Student: The target is a DUF3883 domain-containing protein from an unclassified Mesorhizobium.

Its sequence is: MDRDQKVGARGEEIVYRAELERVRLLGHGEPEKHVIWVSRTHPGADHDIRSIDKEGKPLWLEVKSTMGVDGRFEWPQREFEKALRERDQYILWRVYEAHTTHPIAKPFANPAGLLERCMLRVD

The starting minibinder is: MKIAIYNKNGTLLVELDDVDPNDVQIIPSKDDPKILFIYFSDGSVQQVDLDDPEYTLAIWKED

Co-folded model of the target and the binder:
């Protein structure tokens, strides 16, 4: 597996595990029933991870890992169209330093809306 | 206030400067004892990979 695939998979695992613990802290003793790593079993899916917010509403998480400094990422059509449909329930997670022992993941809700306001850059 | 996490051997893994203890939560992963998560109030999360499940958490105020 090449370096880019490993960094991407690690970024998805970081977000997945962090969401398990967050959902557990919300009071769900079996968080794996609500946090599903969809992209591992369905690589053609329009999101990477399904989760829930504090009210139990579904969240659709897309994970973009970067080793670069400029924050650019690719947004395949299927994922972009999902973001347009789900808006505030679609979360772009950007994972920085994913190759290190101390990566940091930052969430951007409604990234389609952020793009419309020129607050994100997509290649 | 500062928060630092050291591994079993005393190596600094992460140091957070100028943090309010009420704005961070440090949560061990239940599924992997070698993983700590730090949740920030802005929704960000930092993962800290441990080489051993044992770690030292240091919290202090610099005057």
């Amino acid at each position: 597996m090449d370096r880019d695939q490993k960094v991407g998979a690690r970024g998805e695992e970081i977000v997945y595990r962090a969401e398990l613990e967050r959902v557990r802290l919300l009071g769900h003793g079996e968080p794996e029933k609500h946090v599903i790593w969809v992209s591992r079993t369905h690589p053609g899916a329009d999101h990477d991870i399904r989760s829930i917010d504090k009210e139990g509403k579904p969240l659709w998480l897309e994970v973009k890992s970067t080793m670069g400094v400029d924050g650019r990422f690719e947004w395949p059509q299927r994922e972009f169209e999902k973001a347009l449909r789900e808006r505030d329930q679609y979360i772009l997670w950007r994972v920085y330093e994913a190759h290190t022992t101390h990566p940091i993941a930052k969430p951007f809700a409604n990234p389609a809306g952020l793009l419309e306001r020129c607050m994100l850059r997509v290649d | 206030m500062k928060i630092a996490i050291y591994n079993k051997n005393g190596t600094l893994l992460v140091e957070l400067d100028d943090v309010d203890p009420n704005d961070v939560q440090i949560i061990p992963s239940k599924d992997d004892p070698k993983i700590l998560f730090i949740y920030f109030s802005d929704g960000s999360v930092q993962q800290v990979d441990l080489d051993d499940p044992e770690y030292t958490l240091a919290i202090w105020k610099e005057d």

All structures here come from a model, and the effects on binding are predicted by scoring them, not measured.

What happens when the binder's tyrosine 39 goes to phenylalanine and glutamine 47 to arginine?

Tutor: The pair comes out far ahead in the prediction and becomes the reference, the design that further swaps build on and are compared with. On binder strand 4, Tyr39 hydrogen-bonds to the backbone of target Ala18, whereas Phe39, lacking the hydroxyl, rests against Ala18, Glu21 and Leu25 of the target helix. On strand 5, Arg47 keeps glutamine's contacts with target Ile14 and Pro103 and adds a salt bridge to Glu13, although the target's positive Arg10 and Arg17 are close. Either swap could supply the gain.

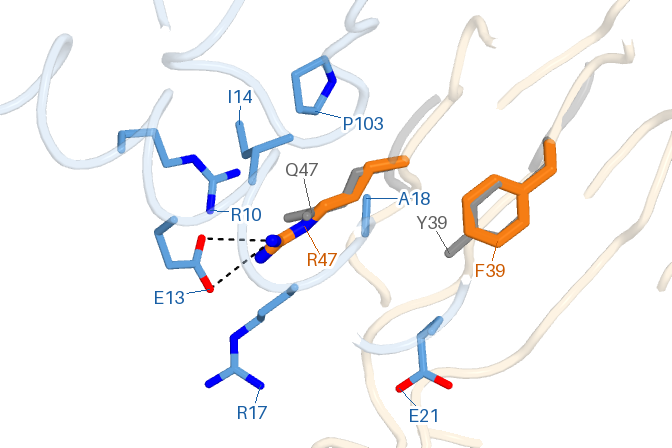
Tyrosine 39 to phenylalanine and glutamine 47 to arginine, with old side chains gray, new ones orange, and target residues including Glu13, Ala18 and Glu21 blue. Only one of the repeated predictions is pictured each time, with dashes for its possible hydrogen bonds; the description keeps to bonds found in a majority of the models.

Student: What about serine 44 to aspartate?

Tutor: It is expected to hurt badly. Ser44, on binder strand 5, only grazes target Ala105, Lys106 and Pro107, and with aspartate the model cannot place the binder reliably. A carboxylate may be costly to shield from water there.

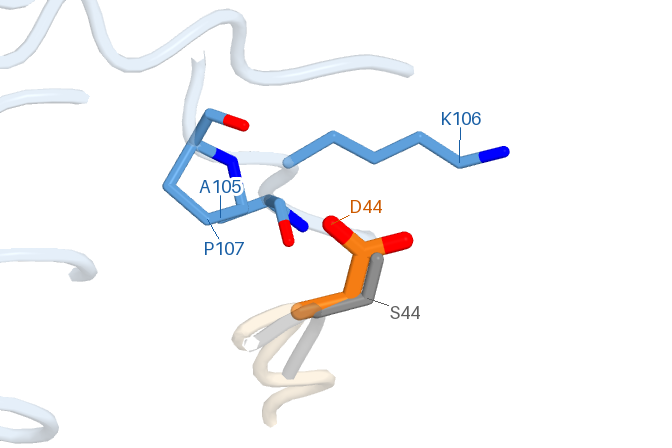
Serine 44 to aspartate, overlaid on the earlier pose beside target Ala105, Lys106 and Pro107.

Student: And glutamine 25 to arginine with lysine 30 to glutamate?

Tutor: That step is inferior by the score. Binder position 25 still just brushes target Leu25, and loop position 30 keeps its contacts with target Glu21 and Arg24. The binder's Phe39 loses its packing against target Ala18, which may contribute.

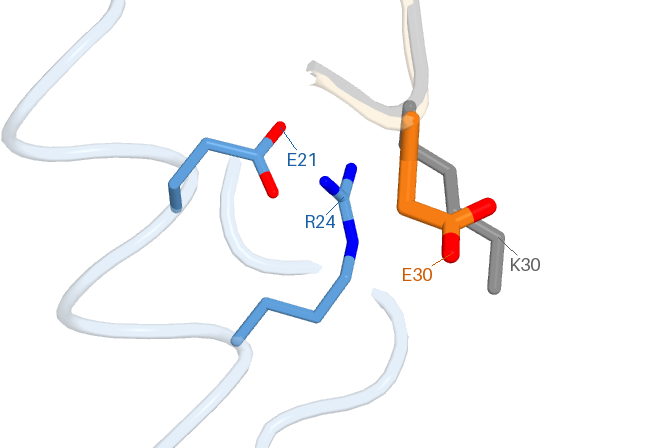
Lysine 30 to glutamate, beside target Glu21 and Arg24.

Student: How does glutamine 46 to valine fare?

Tutor: It comes out behind in the prediction. The binder's Gln46 hydrogen-bonds to the target backbone at His102 and Pro103. Valine leans on target Ile104, but its side chain cannot make those bonds, a likely cost. Elsewhere, binder Asp31 gains a salt bridge to target Arg17, while binder Arg47 loses its own.

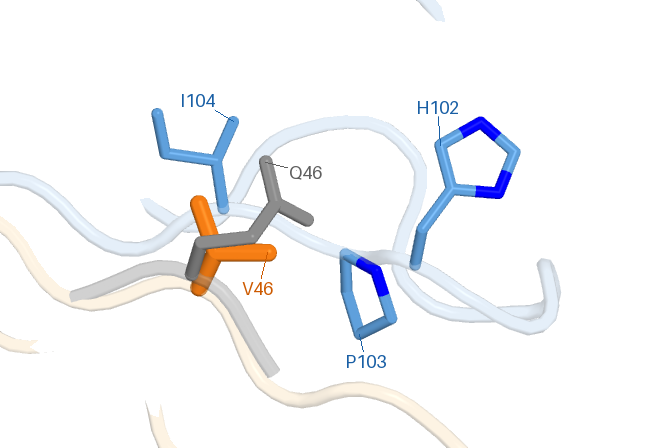
Glutamine 46 to valine, with target His102, Pro103 and Ile104.

Student: Suppose leucine 13 goes to tryptophan and valine 48 to aspartate?

Tutor: This is expected to reduce affinity sharply. Binder Leu13 and Val48 only skim target His102 and Thr101, respectively, yet the variant has no dependable bound arrangement. Added bulk or charge might disturb the binder's own strands.

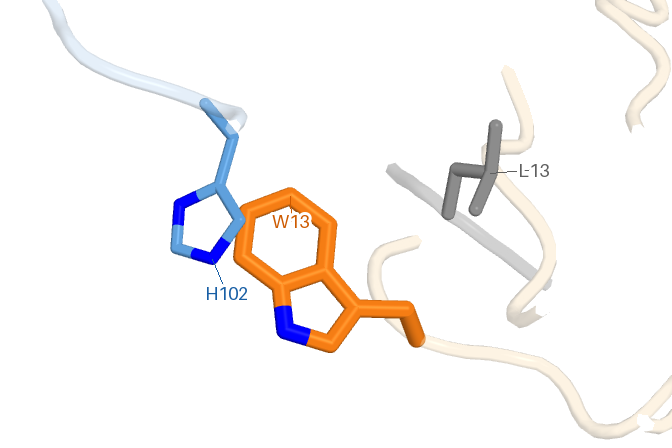
Leucine 13 to tryptophan, overlaid on the earlier pose near target His102.

Student: What of isoleucine 35 to valine with phenylalanine 37 to leucine?

Tutor: By the score it is far inferior, and its placement is uncertain. In the reference, these strand 4 residues cover the target helix, Ile35 at target Arg17 and Phe37 across Arg17, Ala18 and Glu21. Smaller side chains probably fill that surface less well.

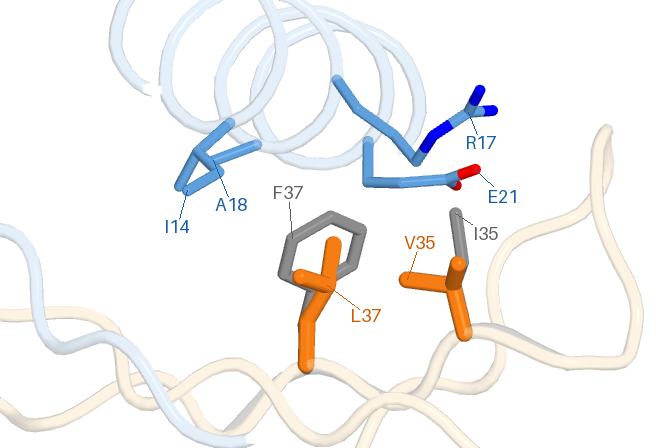
Isoleucine 35 to valine and phenylalanine 37 to leucine, facing target Arg17, Ala18 and Glu21.

Student: And isoleucine 35 to aspartate with phenylalanine 39 to methionine?

Tutor: The prediction puts it far behind, with no convincing complex. The binder's two original side chains both lie against the target helix. Trading one for a charge and the other for a flexible chain may weaken that packing.

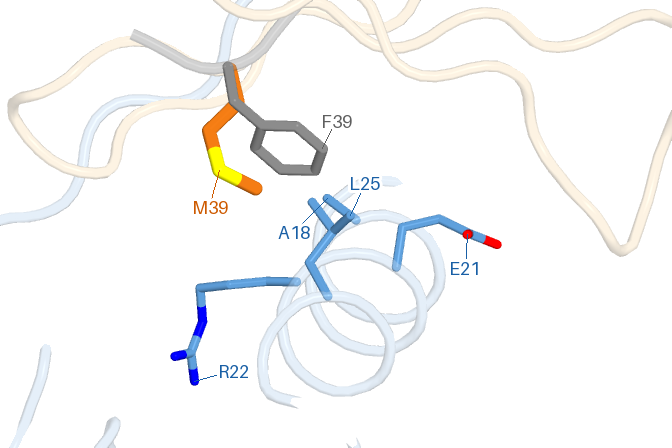
Phenylalanine 39 to methionine, overlaid on the earlier pose by target Ala18, Glu21, Arg22 and Leu25.

Student: What follows from valine 24 to isoleucine and arginine 47 to asparagine?

Tutor: They are expected to help, and both enter the reference. Binder position 24, on strand 3, has no lasting target contact either way. Asn47 still holds target Ile14 and Pro103, giving up the Glu13 salt bridge but also the possible repulsion from Arg10 and Arg17. Binder Ile27 gains contact with target Glu21, while binder Asp31 and Ile35 each lose an interaction. Neither swap can be credited alone.

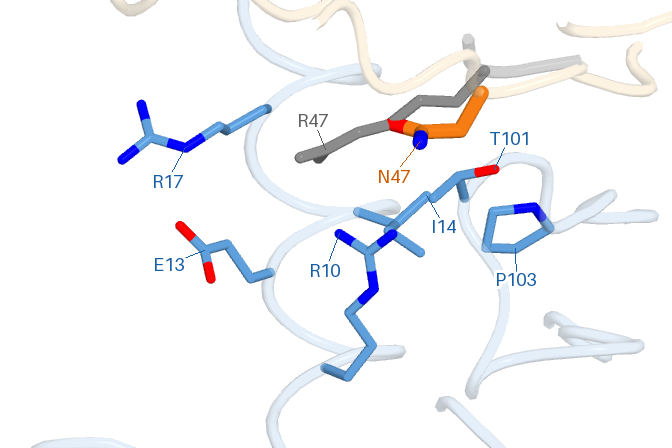
Arginine 47 to asparagine, among target Arg10, Glu13, Ile14, Arg17 and Pro103.

Student: How about phenylalanine 37 to tryptophan?

Tutor: Affinity is expected to fall steeply. The binder's Phe37 fits against target Arg17, Ala18 and Glu21, while tryptophan yields no trustworthy fit. The larger ring may not suit a site shaped for phenylalanine.

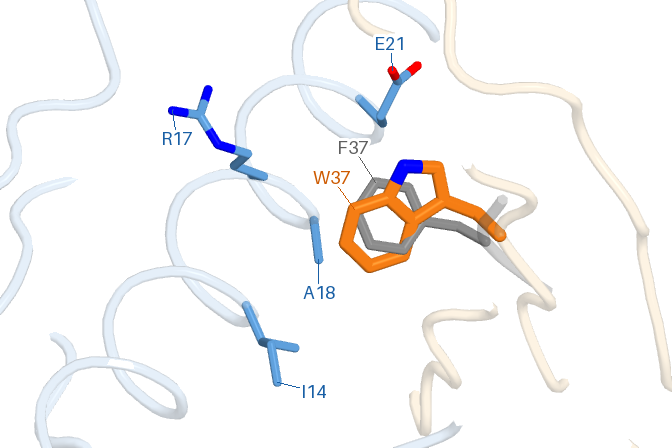
Phenylalanine 37 to tryptophan, with target Ile14, Arg17, Ala18 and Glu21.

Student: And asparagine 47 to arginine with leucine 57 to isoleucine?

Tutor: This step comes out far behind in the prediction. Binder Arg47 regains the salt bridge to target Glu13, along with its positive neighbors. Position 57, on binder strand 6, makes no regular target contact. The contacts do not explain so large a loss.

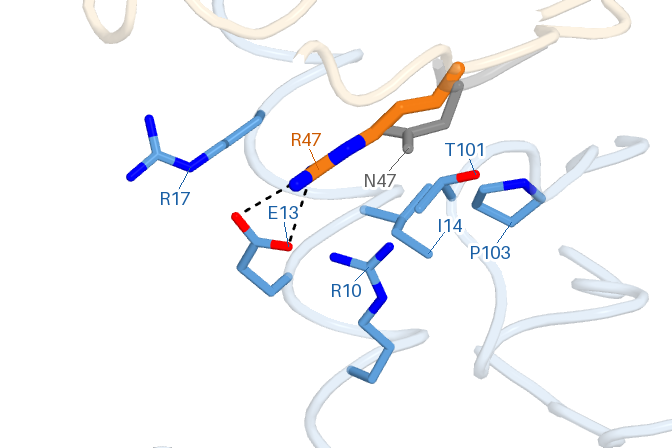
Asparagine 47 to arginine, near target Arg10, Glu13 and Arg17.

Student: What do phenylalanine 39 to leucine and aspartate 49 to tyrosine do?

Tutor: They are expected to hurt greatly, leaving the binding mode unresolved. The binder's Asp49, on strand 5, forms a salt bridge with target Arg10 and a backbone hydrogen bond with Thr101. Tyrosine removes that charge while leucine removes a ring from the helix contact, and either could matter.

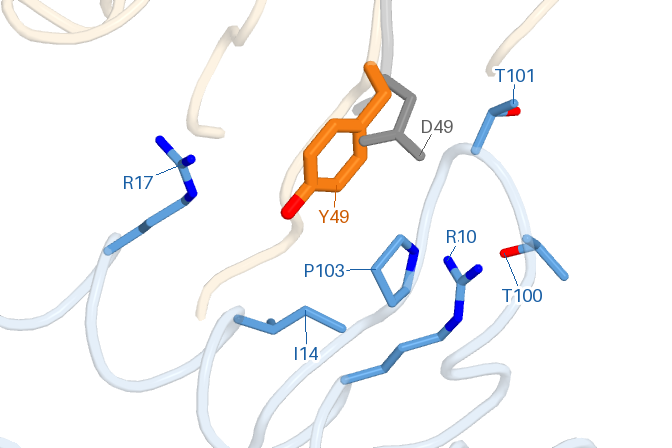
Aspartate 49 to tyrosine, with target Arg10, Thr100, Thr101 and Pro103.

Student: And glycine 43 to valine with aspartate 49 to asparagine?

Tutor: That is far inferior by the score, with no reliable placement. Asparagine resembles aspartate in shape but cannot form the salt bridge to target Arg10. Binder Gly43 lightly touches target Trp93 and Pro107, where valine might also crowd.

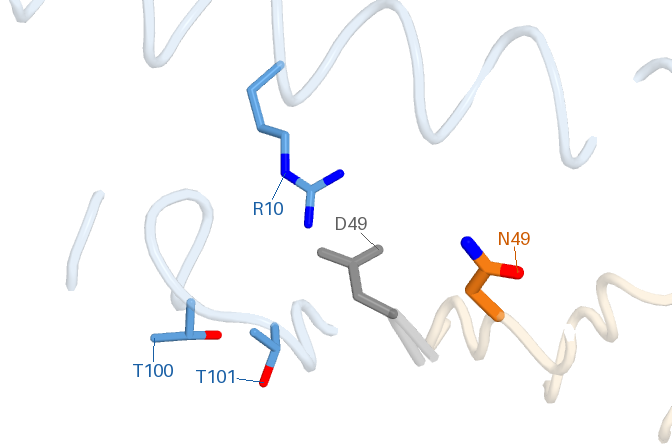
Aspartate 49 to asparagine, overlaid on the earlier pose by target Arg10, Thr100 and Thr101.

Student: What about lysine 30 to glutamate with glutamine 46 to isoleucine?

Tutor: The pair is expected to reduce affinity. Binder Glu30 gains a salt bridge to target Arg24 but sits near the negative Glu21. Binder Ile46 rests on target His102 and Ile104 without glutamine's hydrogen bonds, possibly the same cost that valine pays.

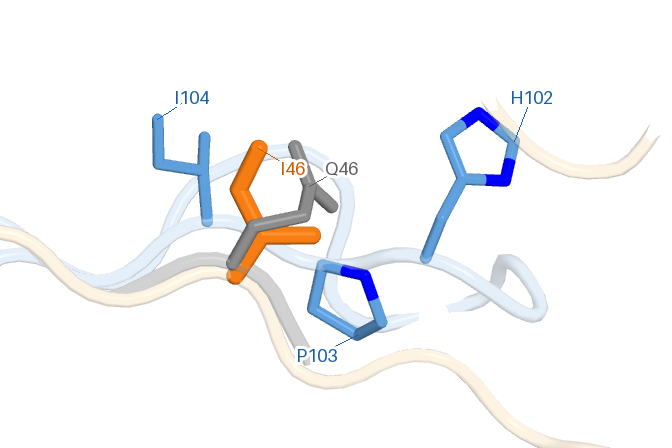
Glutamine 46 to isoleucine, beside target His102, Pro103 and Ile104.

Student: How do leucine 13 to isoleucine and asparagine 47 to arginine fare?

Tutor: This design is superior by the score and becomes the reference. On binder strand 2, Leu13 hardly reaches target His102, whereas Ile13 settles against Thr101. Arg47 restores the bridge to target Glu13, and binder Ile35 and Phe39 pick up target Arg17 and Arg22, respectively. The same arginine swap does poorly alongside Ile57, so the accompanying swap seems to matter.

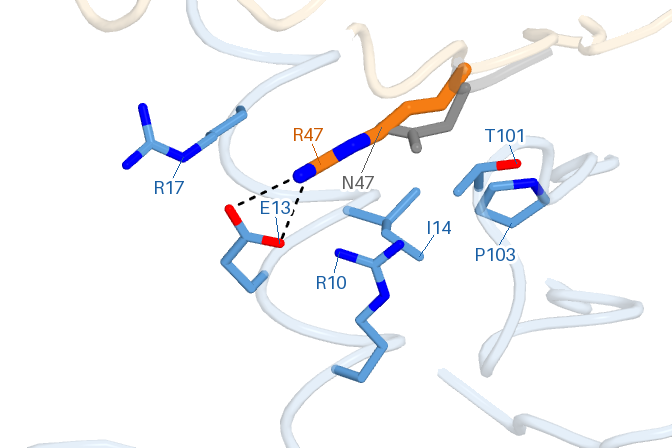
Asparagine 47 to arginine, among target Arg10, Glu13, Ile14, Arg17 and Pro103.

Student: Suppose valine 45 goes to glutamate and valine 48 to serine?

Tutor: The variant falls far behind in the prediction and has no clear docking position. Binder Val45 nestles against target Ala18 and Trp93 and pairs its backbone with Ala105, so glutamate probably buries a charge in a nonpolar spot. Binder Val48 scarcely meets the target, but serine there might weaken the strand.

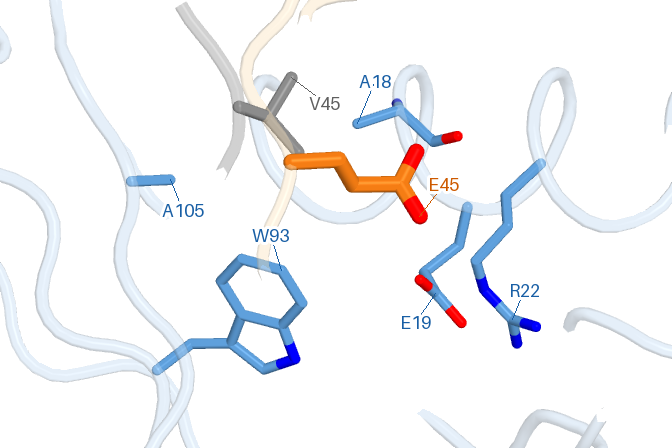
Valine 45 to glutamate, overlaid on the earlier pose near target Ala18, Trp93 and Ala105.

Student: And proline 28 to serine with aspartate 49 to tyrosine?

Tutor: A large reduction in affinity is expected, and no credible complex emerges. Binder Pro28 only brushes target Glu21, though its rigidity may matter. Losing the salt bridge to target Arg10 is again a suspect.

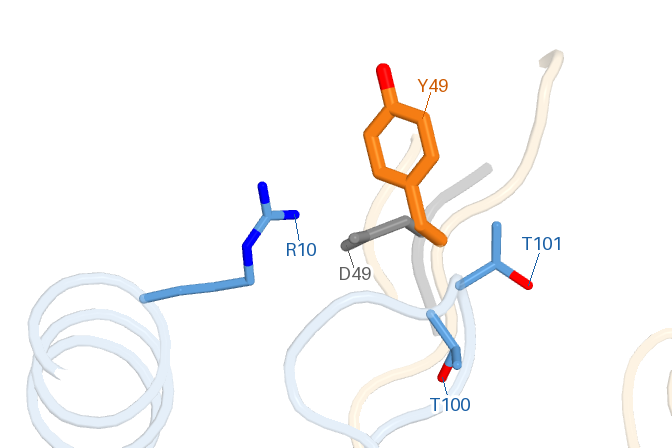
Aspartate 49 to tyrosine, beside target Arg10, Thr100 and Thr101.

Student: What of phenylalanine 37 to threonine with glutamine 46 to glutamate?

Tutor: It is far inferior by the score, with the binder's position in doubt. Threonine is probably too small to replace the ring on the target helix, and glutamate cannot donate glutamine's hydrogen bonds to the target backbone.

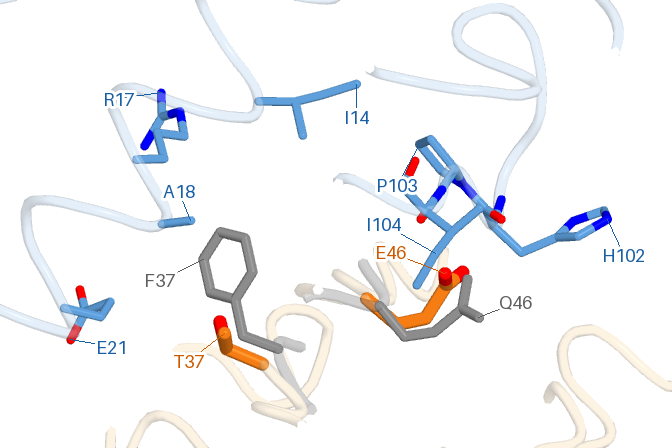
Phenylalanine 37 to threonine and glutamine 46 to glutamate, with target Arg17, Ala18, Glu21, His102 and Pro103.

Student: How about isoleucine 59 to tyrosine?

Tutor: It is expected to enhance affinity and joins the reference. Neither residue at this position on binder strand 6 makes persistent contact with the target, so the contacts leave the gain unexplained.

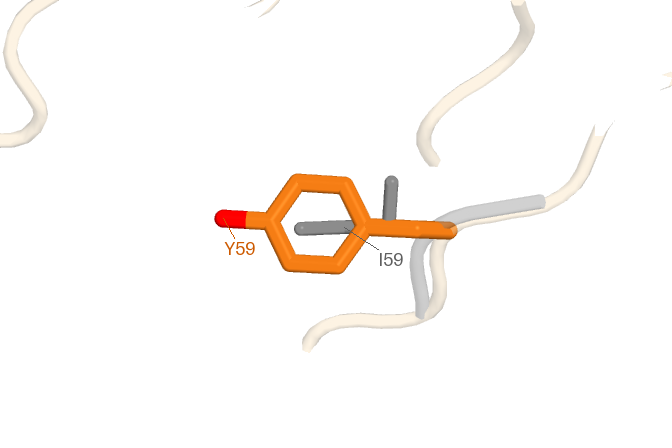
Isoleucine 59 to tyrosine, with no target residue near enough to draw.

Student: Which design is best overall?

Tutor: The one carrying Ile13, Ile24, Phe39, Arg47 and Tyr59. It comes out far ahead of the start in the prediction, with a confidently modelled interface.

Its sequence is: MKIAIYNKNGTLIVELDDVDPNDIQIIPSKDDPKILFIFFSDGSVQRVDLDDPEYTLAYWKED

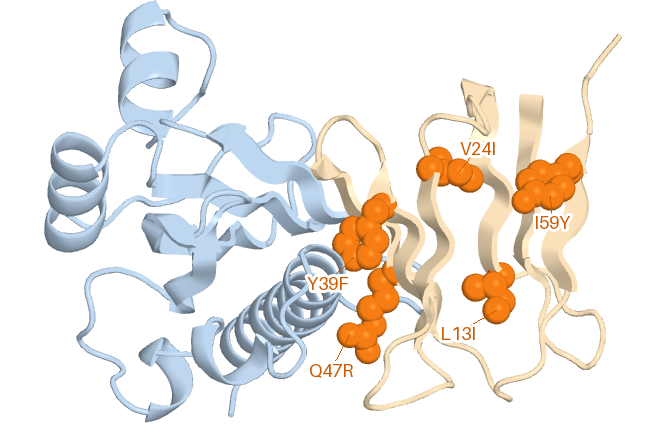
The whole final complex, with the target pale blue, the binder pale orange, and side chains that differ from the start as orange spheres.

Student: So what does this target want from a binder?

Tutor: The predictions favor a hydrophobic face against the target helix from Arg17 to Leu25, supplied by binder Ile27, Ile35, Phe37 and Phe39. Phenylalanine looks best at 37: tryptophan does poorly alone, and smaller residues do poorly in paired swaps.

They also favor a binder strand whose backbone bonds to target Ala105, Pro103 and Thr101. Along it, the preferred side chains are a small nonpolar valine at 45, a hydrogen-bond-donating glutamine at 46, and a negative aspartate at 49 facing target Arg10. Binder position 47 accepts arginine or asparagine, depending on the accompanying swaps.

The predictions argue against acidic residues at binder positions 30, 35, 44, 45, 46 and 48, and against removing the charge at 49. Of these warnings, only the one at 44 rests on a single swap, so the others are less certain.